# Reading a minibinder's interface with a sigma factor

We started from a 74-residue minibinder of three helices, which the prediction could not settle into any definite position on its target. That target was an RNA polymerase sigma-70 factor of the ECF subfamily, from Eubacteriales.

The target sequence: MRDAQLIRRIQAGDRTAGDALIERYYTAILRYCARHTPCTQTAEDLTQEVFLHLFRTIGSYREQGQFRAYLYRIAYCLCVDAARQRKTEPLPENMADTSAPFEAVENRDMAERLLASLPPEQREAVLLRYGEGLKYREIAAVTGQPLRTVQSRVRKALKSLREGRL

The starting binder: MSKKARIVQEMRLVKDVVYERAGPLVQKKVLRIYRKGLKAADKLKPDDDAQPVFQRFMRRLFNLLYGNKSEDDQ

Folding the sequences together gives this model.
């Protein structure tokens, strides 16, 4: 049920707990990866890599209420690495192709229009905070940034959205 | 301006930005999320922390825009 219970069972070899953890987080991780890739298939590949990395390392993971930060840290690092390997593509354009369901494509276009004017680091902080529901301390752990920097980025991003309205 | 009044103003401004860019289906859902945020804000006392109300409003809004199917969670 709770992440800590699932993690303890996974560490004890319970494959059903592993499947439950994937089911809980798959859609969220896929959407996160999709923001950092040019197409849906690449996002699915990265998502699989996130969970493979998780299960290779979860045996030594010590759960202290920070599992979401741990999981998103894996996703963040793999997305950064993937971007470096591409090195020829500009980052923010057309995060998903049209292979997604119609409703998901329309909502994604709306999110990108809302966030289009934000610097990349502010956009990431806002999406982790409000899109993925991470607390400021979790975002700091995911991005490797000081807590006050994360808070400032979110505050500046909200100010920029207000100014874009006017 | 009080903390309550500030988050009500901020929710209104963000709602307006999204509403102007949205089609009719999303507009309806944005107004529903906004009204929930206003109702929650109305329950605050003068010295209550208003940030949890604003955070929940923003999360619901981003779940709508980001395509998450958990818009009814919480």
């Amino acid at each position: 049920m709770r992440d800590a219970q699932l993690i303890r069972r996974i560490q004890a070899g319970d494959r059903t707990a592993g499947d439950a953890l994937i089911e809980r987080y798959y859609t969220a991780i896929l959407r996160y990866c999709a923001r950092h890739t040019p197409c849906t298939q690449t996002a699915e590949d990265l998502t699989q890599e996130v969970f493979l990395h998780l299960f290779r390392t979860i045996g030594s993971y010590r759960e202290q209420g920070q599992f979401r930060a741990y999981l998103y840290r894996i996703a963040y690092c793999l997305c950064v690495d993937a971007a470096r390997q591409r090195k020829t593509e500009p980052l923010p354009e057309n995060m998903a192709d049209t292979s997604a369901p119609f409703e998901a494509v329309e909502n994604r276009d709306m999110a990108e229009r809302l966030l289009a004017s934000l610097p990349p680091e502010q956009r990431e902080a806002v999406l982790l905070r409000y899109g993925e529901g991470l607390k400021y301390r979790e975002i700091a752990a995911v991005t490797g940034q000081p807590l006050r920097t994360v808070q400032s980025r979110v505050r500046k991003a909200l100010k920029s959205l207000r100014e874009g309205r006017l | 301006m009080s903390k309550k009044a500030r988050i009500v103003q901020e929710m209104r401004l963000v709602k307006d930005v999204v509403y102007e860019r949205a089609g009719p289906l999303v507009q309806k859902k944005v107004l529903r999320i906004y009204r929930k945020g206003l109702k929650a804000a109305d329950k605050l006392k003068p010295d209550d922390d208003a940030q949890p109300v604003f955070q929940r409003f923003m999360r619901r809004l981003f779940n709508l825009l980001y395509g998450n199917k958990s818009e009814d969670d919480q």

Every structure and binding effect here was computed, not measured. Each mutant was compared with its parent, the best design up to that point.

## K29->R/F54->V

Against the parent, K29->R/F54->V came out about equivalent in predicted binding. The binder kept a positive charge in helix 2 and lost an aromatic ring in helix 3. Neither design had a reliable placement, so contacts could tell us nothing, and the parent stayed.

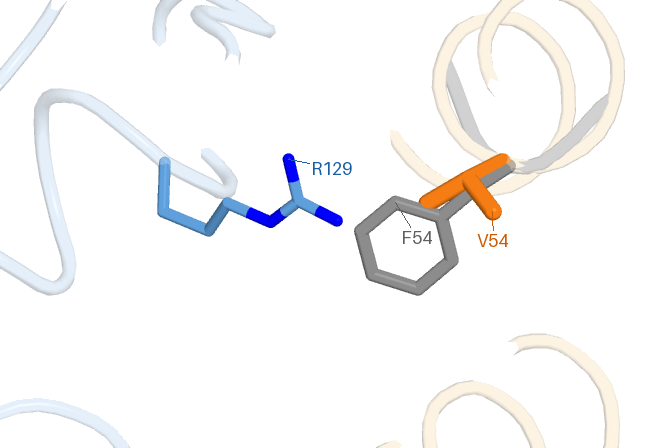
F54->V near target R129, with the old binder laid onto the new pose; the old side chain is gray, the new one orange and target residues blue. Dashes in these pictures mark polar contacts in a single prediction; only those that persist from model to model count as bonds in the text.

## F62->G/K69->N

With F62->G/K69->N, the binder's modelled hold was about unchanged. Helix 3 lost a large hydrophobic side chain, and the loop after it lost a positive charge. The placement remained uncertain, and neither edit was kept.

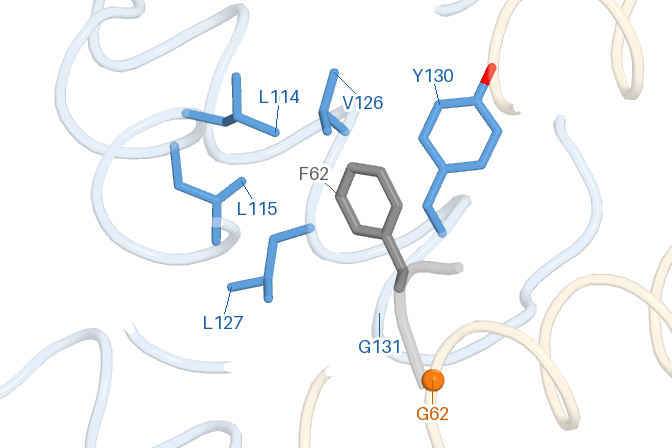
F62->G, with target L114, L115, V126, L127, Y130 and G131.

## F62->D

Given F62->D, the target was predicted to find the binder a looser partner. A carboxylate is costly to bury where a ring might have fitted, but without a trustworthy pose that was only a guess. The parent stayed.

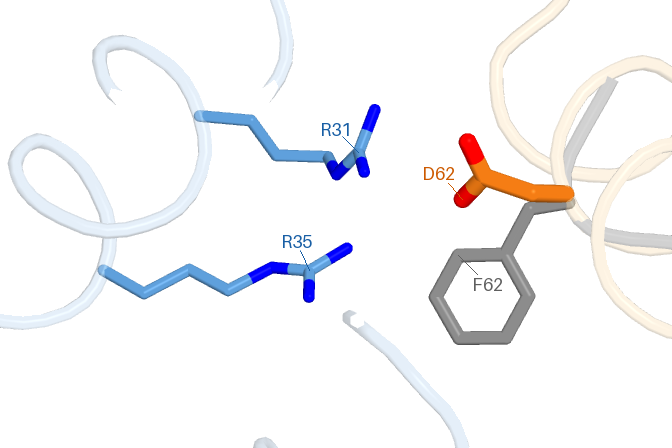
F62->D near target R31 and R35, with the old binder laid onto the new pose.

## V18->I

What V18->I did, basically, was reduce predicted binding. It added just one carbon to a side chain in binder helix 1. No dependable contacts explained the loss, and valine remained.

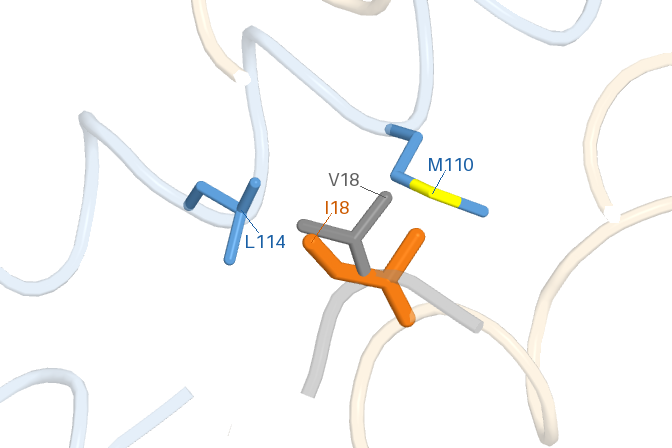
V18->I, with target M110 and L114.

## D16->Q/E20->F

D16->Q/E20->F gave a binder expected to be on par with the parent. Replacing two acids in helix 1 with an amide and a ring left the pose unresolved, and the pair was dropped.

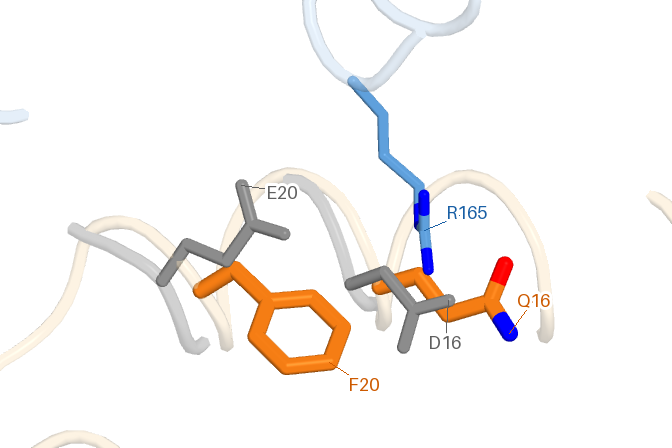
D16->Q/E20->F, with target R165.

## K69->R

With K69->R in place, computed binding stayed about level. This binder loop position remained positive, and the arginine found no lasting partner on the target. The edit was not kept.

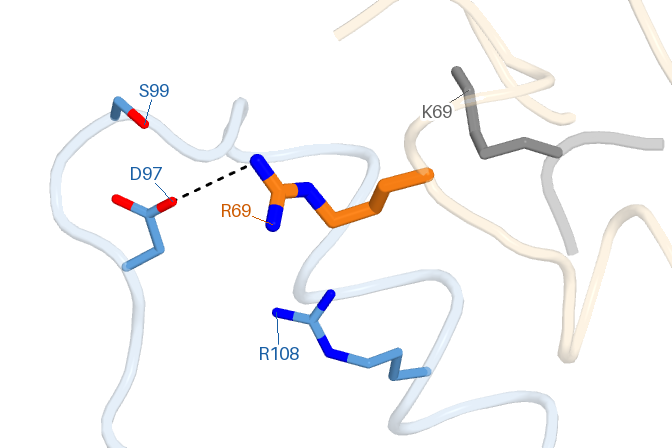
K69->R near target D97, S99 and R108, with the old binder laid onto the new pose.

## A22->K

Set against the parent, A22->K was predicted to be worse. A long, charged side chain replaced a methyl group in the loop between binder helices 1 and 2. Both poses were too uncertain to show why that hurt, and alanine stayed.

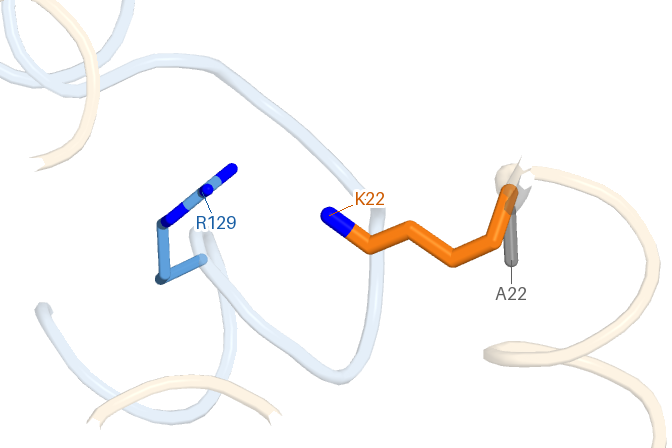
A22->K near target R129, with the old binder laid onto the new pose.

## R21->T/L65->V

With R21->T/L65->V, the modelled hold loosened. Binder helices 1 and 3 each received a shorter, beta-branched residue, a type that helices tend to disfavor. With two edits and no settled pose, we could not assign the blame, and both were discarded.

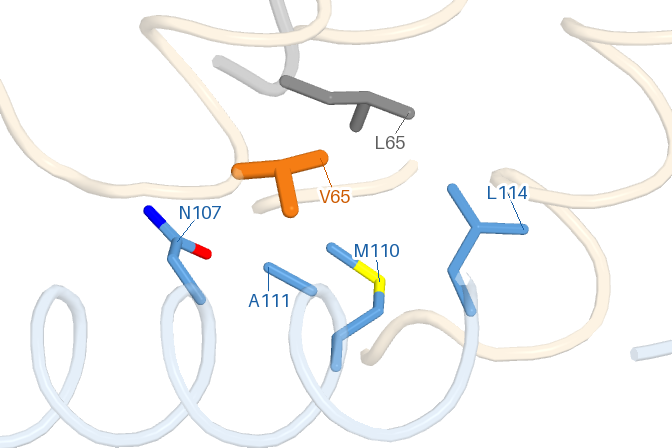
L65->V, with target N107, M110, A111 and L114.

## K69->D

Once K69->D was built in, the target had a tighter predicted partner. The aspartate in the binder's loop made no consistent contact, so contacts did not explain the gain. Arginine here had made little difference, as had asparagine alongside another edit. Perhaps a negative charge suited the arginine-rich target surface at a distance. This mutant became the parent.

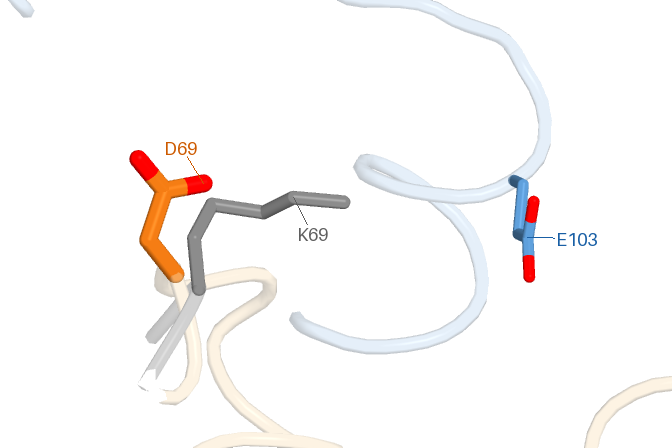
K69->D, with target E103.

## V26->T

What V26->T did was boost predicted binding, and by a lot. In binder helix 2, valine had only grazed target N107 and M110. Threonine hydrogen-bonded to target E103 and N107 and rested against N107, with a backbone hydrogen bond to E103 as well.

The two side chains have nearly the same shape, so the likely explanation was a hydroxyl replacing a methyl beside polar partners. Binder L64 lost its backbone hydrogen bond to target N107, and binder L65 came away from target M110, but the trade was favorable. T26 was carried forward.

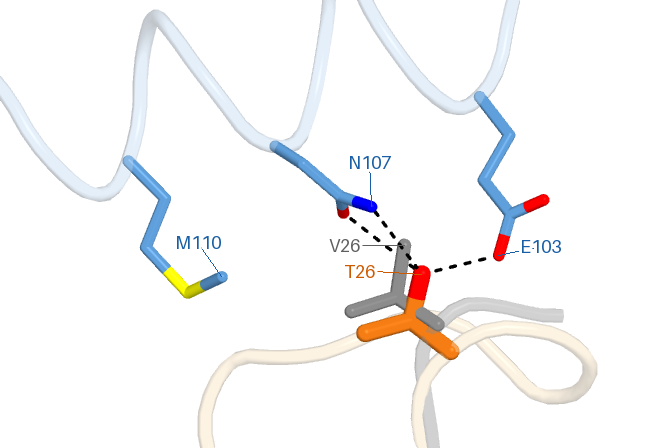
V26->T, with target E103, N107 and M110.

## T26->Q

T26->Q gave what was predicted to be a far poorer binder than the parent. Glutamine still hydrogen-bonded to target N107 and leaned on M110, but the bonds to E103 were gone. Nearby, binder L65 picked up target M110 and L114, while binder R21 lost M110.

Being polar was evidently not enough. The site seemed to need a short side chain that could engage both target E103 and N107, and threonine stayed.

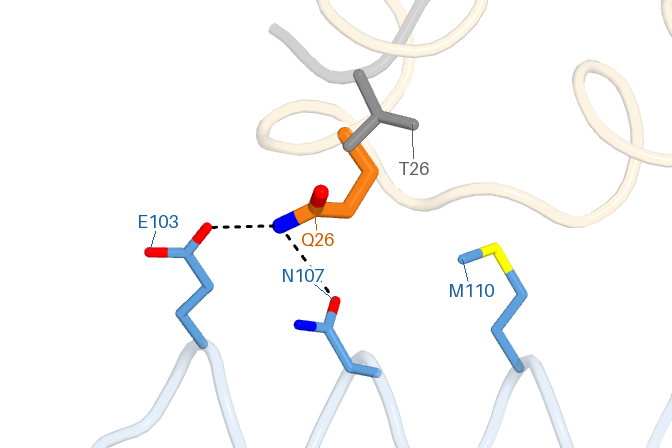
T26->Q, with target E103, N107 and M110.

## R21->M

With R21->M in place, computed binding fell steeply. From binder helix 1, arginine had lain across target M110 and L114 and hydrogen-bonded to the backbone of G164. Methionine kept that packing and added target R113, but lost the bond. Binder T26 also stopped resting against target N107, while binder L65 regained target M110.

Arginine probably did two jobs, packing with its stem and anchoring with its charged tip, and methionine could copy only the first. The parent was retained.

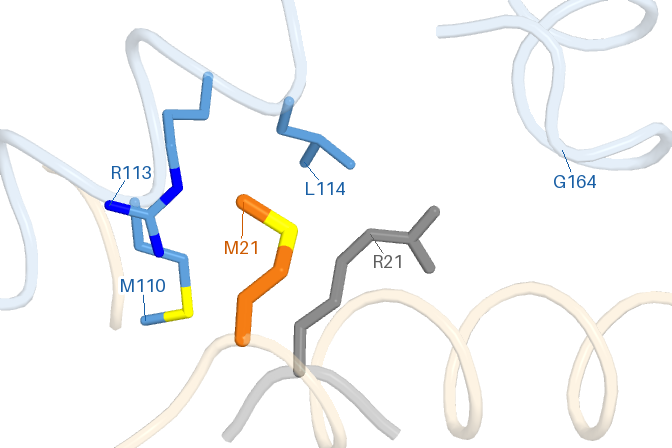
R21->M, with target M110, R113, L114 and G164.

## Y66->D/N68->Q

Compared with the parent, Y66->D/N68->Q was predicted to be far worse. Y66, in binder helix 3, had nestled among target R108, A111, L115 and L127 and hydrogen-bonded to E112. Binder N68, in the following loop, had merely brushed target R31.

The mutant could no longer be placed with confidence. Swapping a well-packed ring for a small acid was the likelier cause, although the edits were not tested apart. Neither was kept.

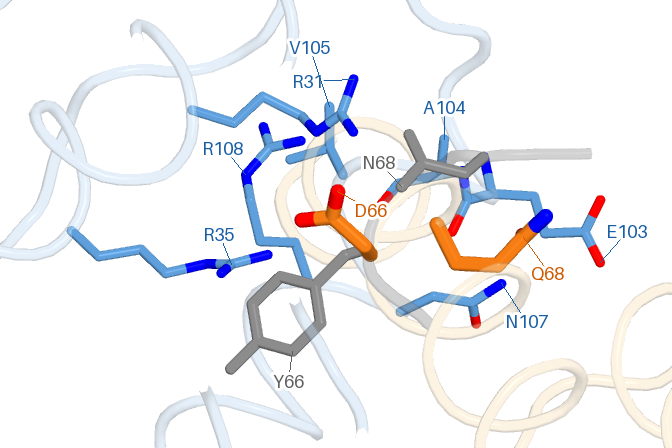
Y66->D/N68->Q laid onto the parent's pose, with target residues including R31, R35, N107 and R108.

## L13->P/R59->Q

With L13->P/R59->Q, the modelled hold was about the same. Proline in binder helix 1 touched target R162, as leucine had. In binder helix 3, R59 had hydrogen-bonded to the backbone of target Y130 and G131 and lain against Y130 and G133, whereas glutamine only skimmed that stretch. Binder E10 gained a backbone hydrogen bond to target R162, and binder V14 lost target L161.

Either those arginine bonds were worth little, or the changes offset one another. The parent stayed.

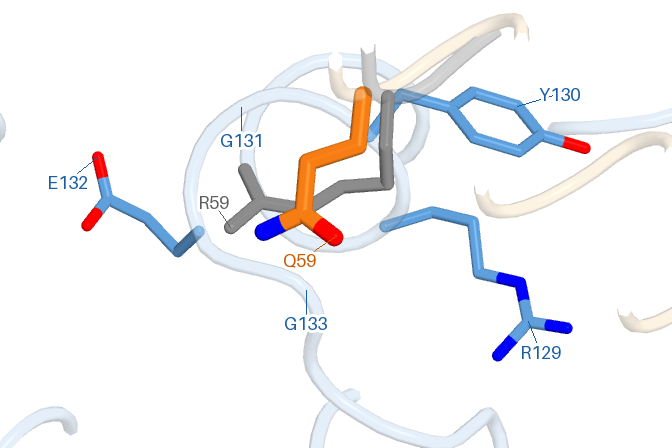
R59->Q, with target R129 through G133.

## V14->I

With V14->I engineered in, the target was expected to find the binder a tighter partner. Valine in binder helix 1 had contacted target L161, and isoleucine met R162 instead. The extra carbon may have given a better fit against the nonpolar stem of that arginine. I14 joined the parent.

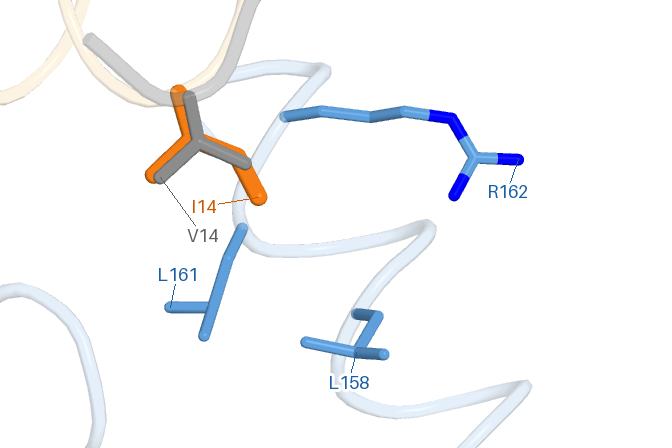
V14->I, with target L158, L161 and R162.

## F62->G

What F62->G did on its own was reduce predicted binding drastically. The ring in binder helix 3 had sat against target L127, Y130 and G131. Glycine held on to none of them, and the binder shifted. Its E10 now reached target R129 and Y136, and its I14 moved from target R162 to Y130. Binder V17 and V18 lost target G164 and M110, respectively.

The ring apparently kept the interface in register, and it was retained. Removing it earlier, alongside K69->N, had mattered little, perhaps because that parent had no settled interface to lose.

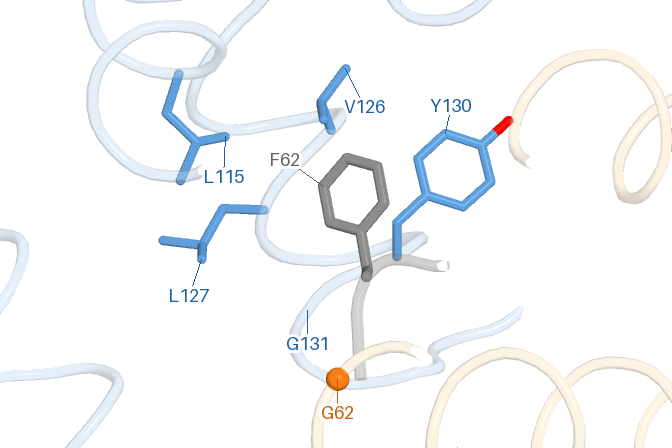
F62->G, with target L115, V126, L127, Y130 and G131.

## L13->E/Q55->D

L13->E/Q55->D made a binder expected to be better than the parent. In binder helix 1, glutamate kept leucine's packing against target R162 and added a salt bridge to it. In helix 3, glutamine had hydrogen-bonded to target R129 and touched both R129 and Y130. Aspartate formed a salt bridge with R129 and a hydrogen bond to Y130, still lying against that tyrosine. Binder Y66 also picked up contact with target L115.

Each edit put an acid beside a target arginine, a plausible source of the gain, though neither could be credited alone. Both were carried forward.

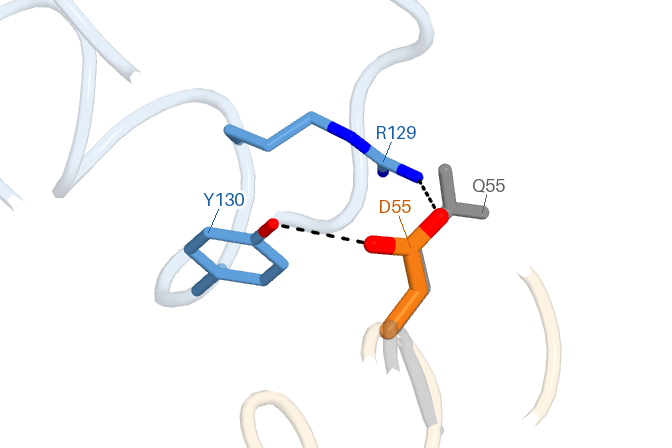
Q55->D, with target R129 and Y130.

## I14->E

With I14->E in place, predicted binding fell. Glutamate kept isoleucine's contact with target R162, formed a salt bridge to it and touched L158. But binder E10 lost both its packing and its salt bridge with that arginine, and binder M58 lost target L158. New contacts from binder V17 to target L114 and binder L65 to target N107 did not make up the difference.

The new acid seemed to displace an existing partner while bringing charge into a nonpolar spot. Isoleucine stayed.

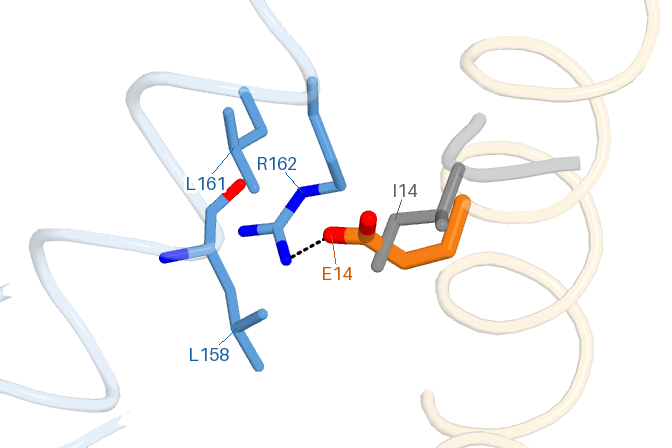
I14->E, with target L158, L161 and R162.

## L13->E/V14->I/V26->T/Q55->D/K69->D together

The best design overall combined these edits. It had a confidently modelled interface and was predicted to bind far better than the start.

Its sequence: MSKKARIVQEMREIKDVVYERAGPLTQKKVLRIYRKGLKAADKLKPDDDAQPVFDRFMRRLFNLLYGNDSEDDQ

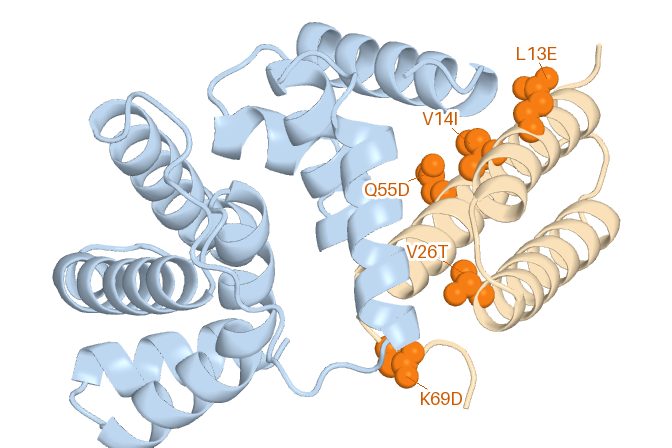
The whole final complex, with the target pale blue, the binder pale orange and side chains that differ from the start as orange spheres.

So what did this target want? The predictions favored an aromatic center on binder helix 3, with F62 against target L115, L127, Y130 and G131, and Y66 against target R108, A111, L115 and L127. Binder F54 and M58 extended that surface to target L158.

Around this center, they favored a short hydroxyl side chain at binder position 26, for target E103 and N107, and a nonpolar isoleucine at 14, against target R162. Arginine was preferred at binder position 21, over target M110 and L114, although its bond to G164 was absent from the final model. Acids suited binder positions 10 and 13, facing target R162, and 55, facing target R129. An acid at binder position 69 helped without a direct partner.

The predictions argued against stripping the central rings, lengthening binder T26 to glutamine, replacing binder R21 with a purely nonpolar chain, or crowding another acid onto a target arginine that already had partners.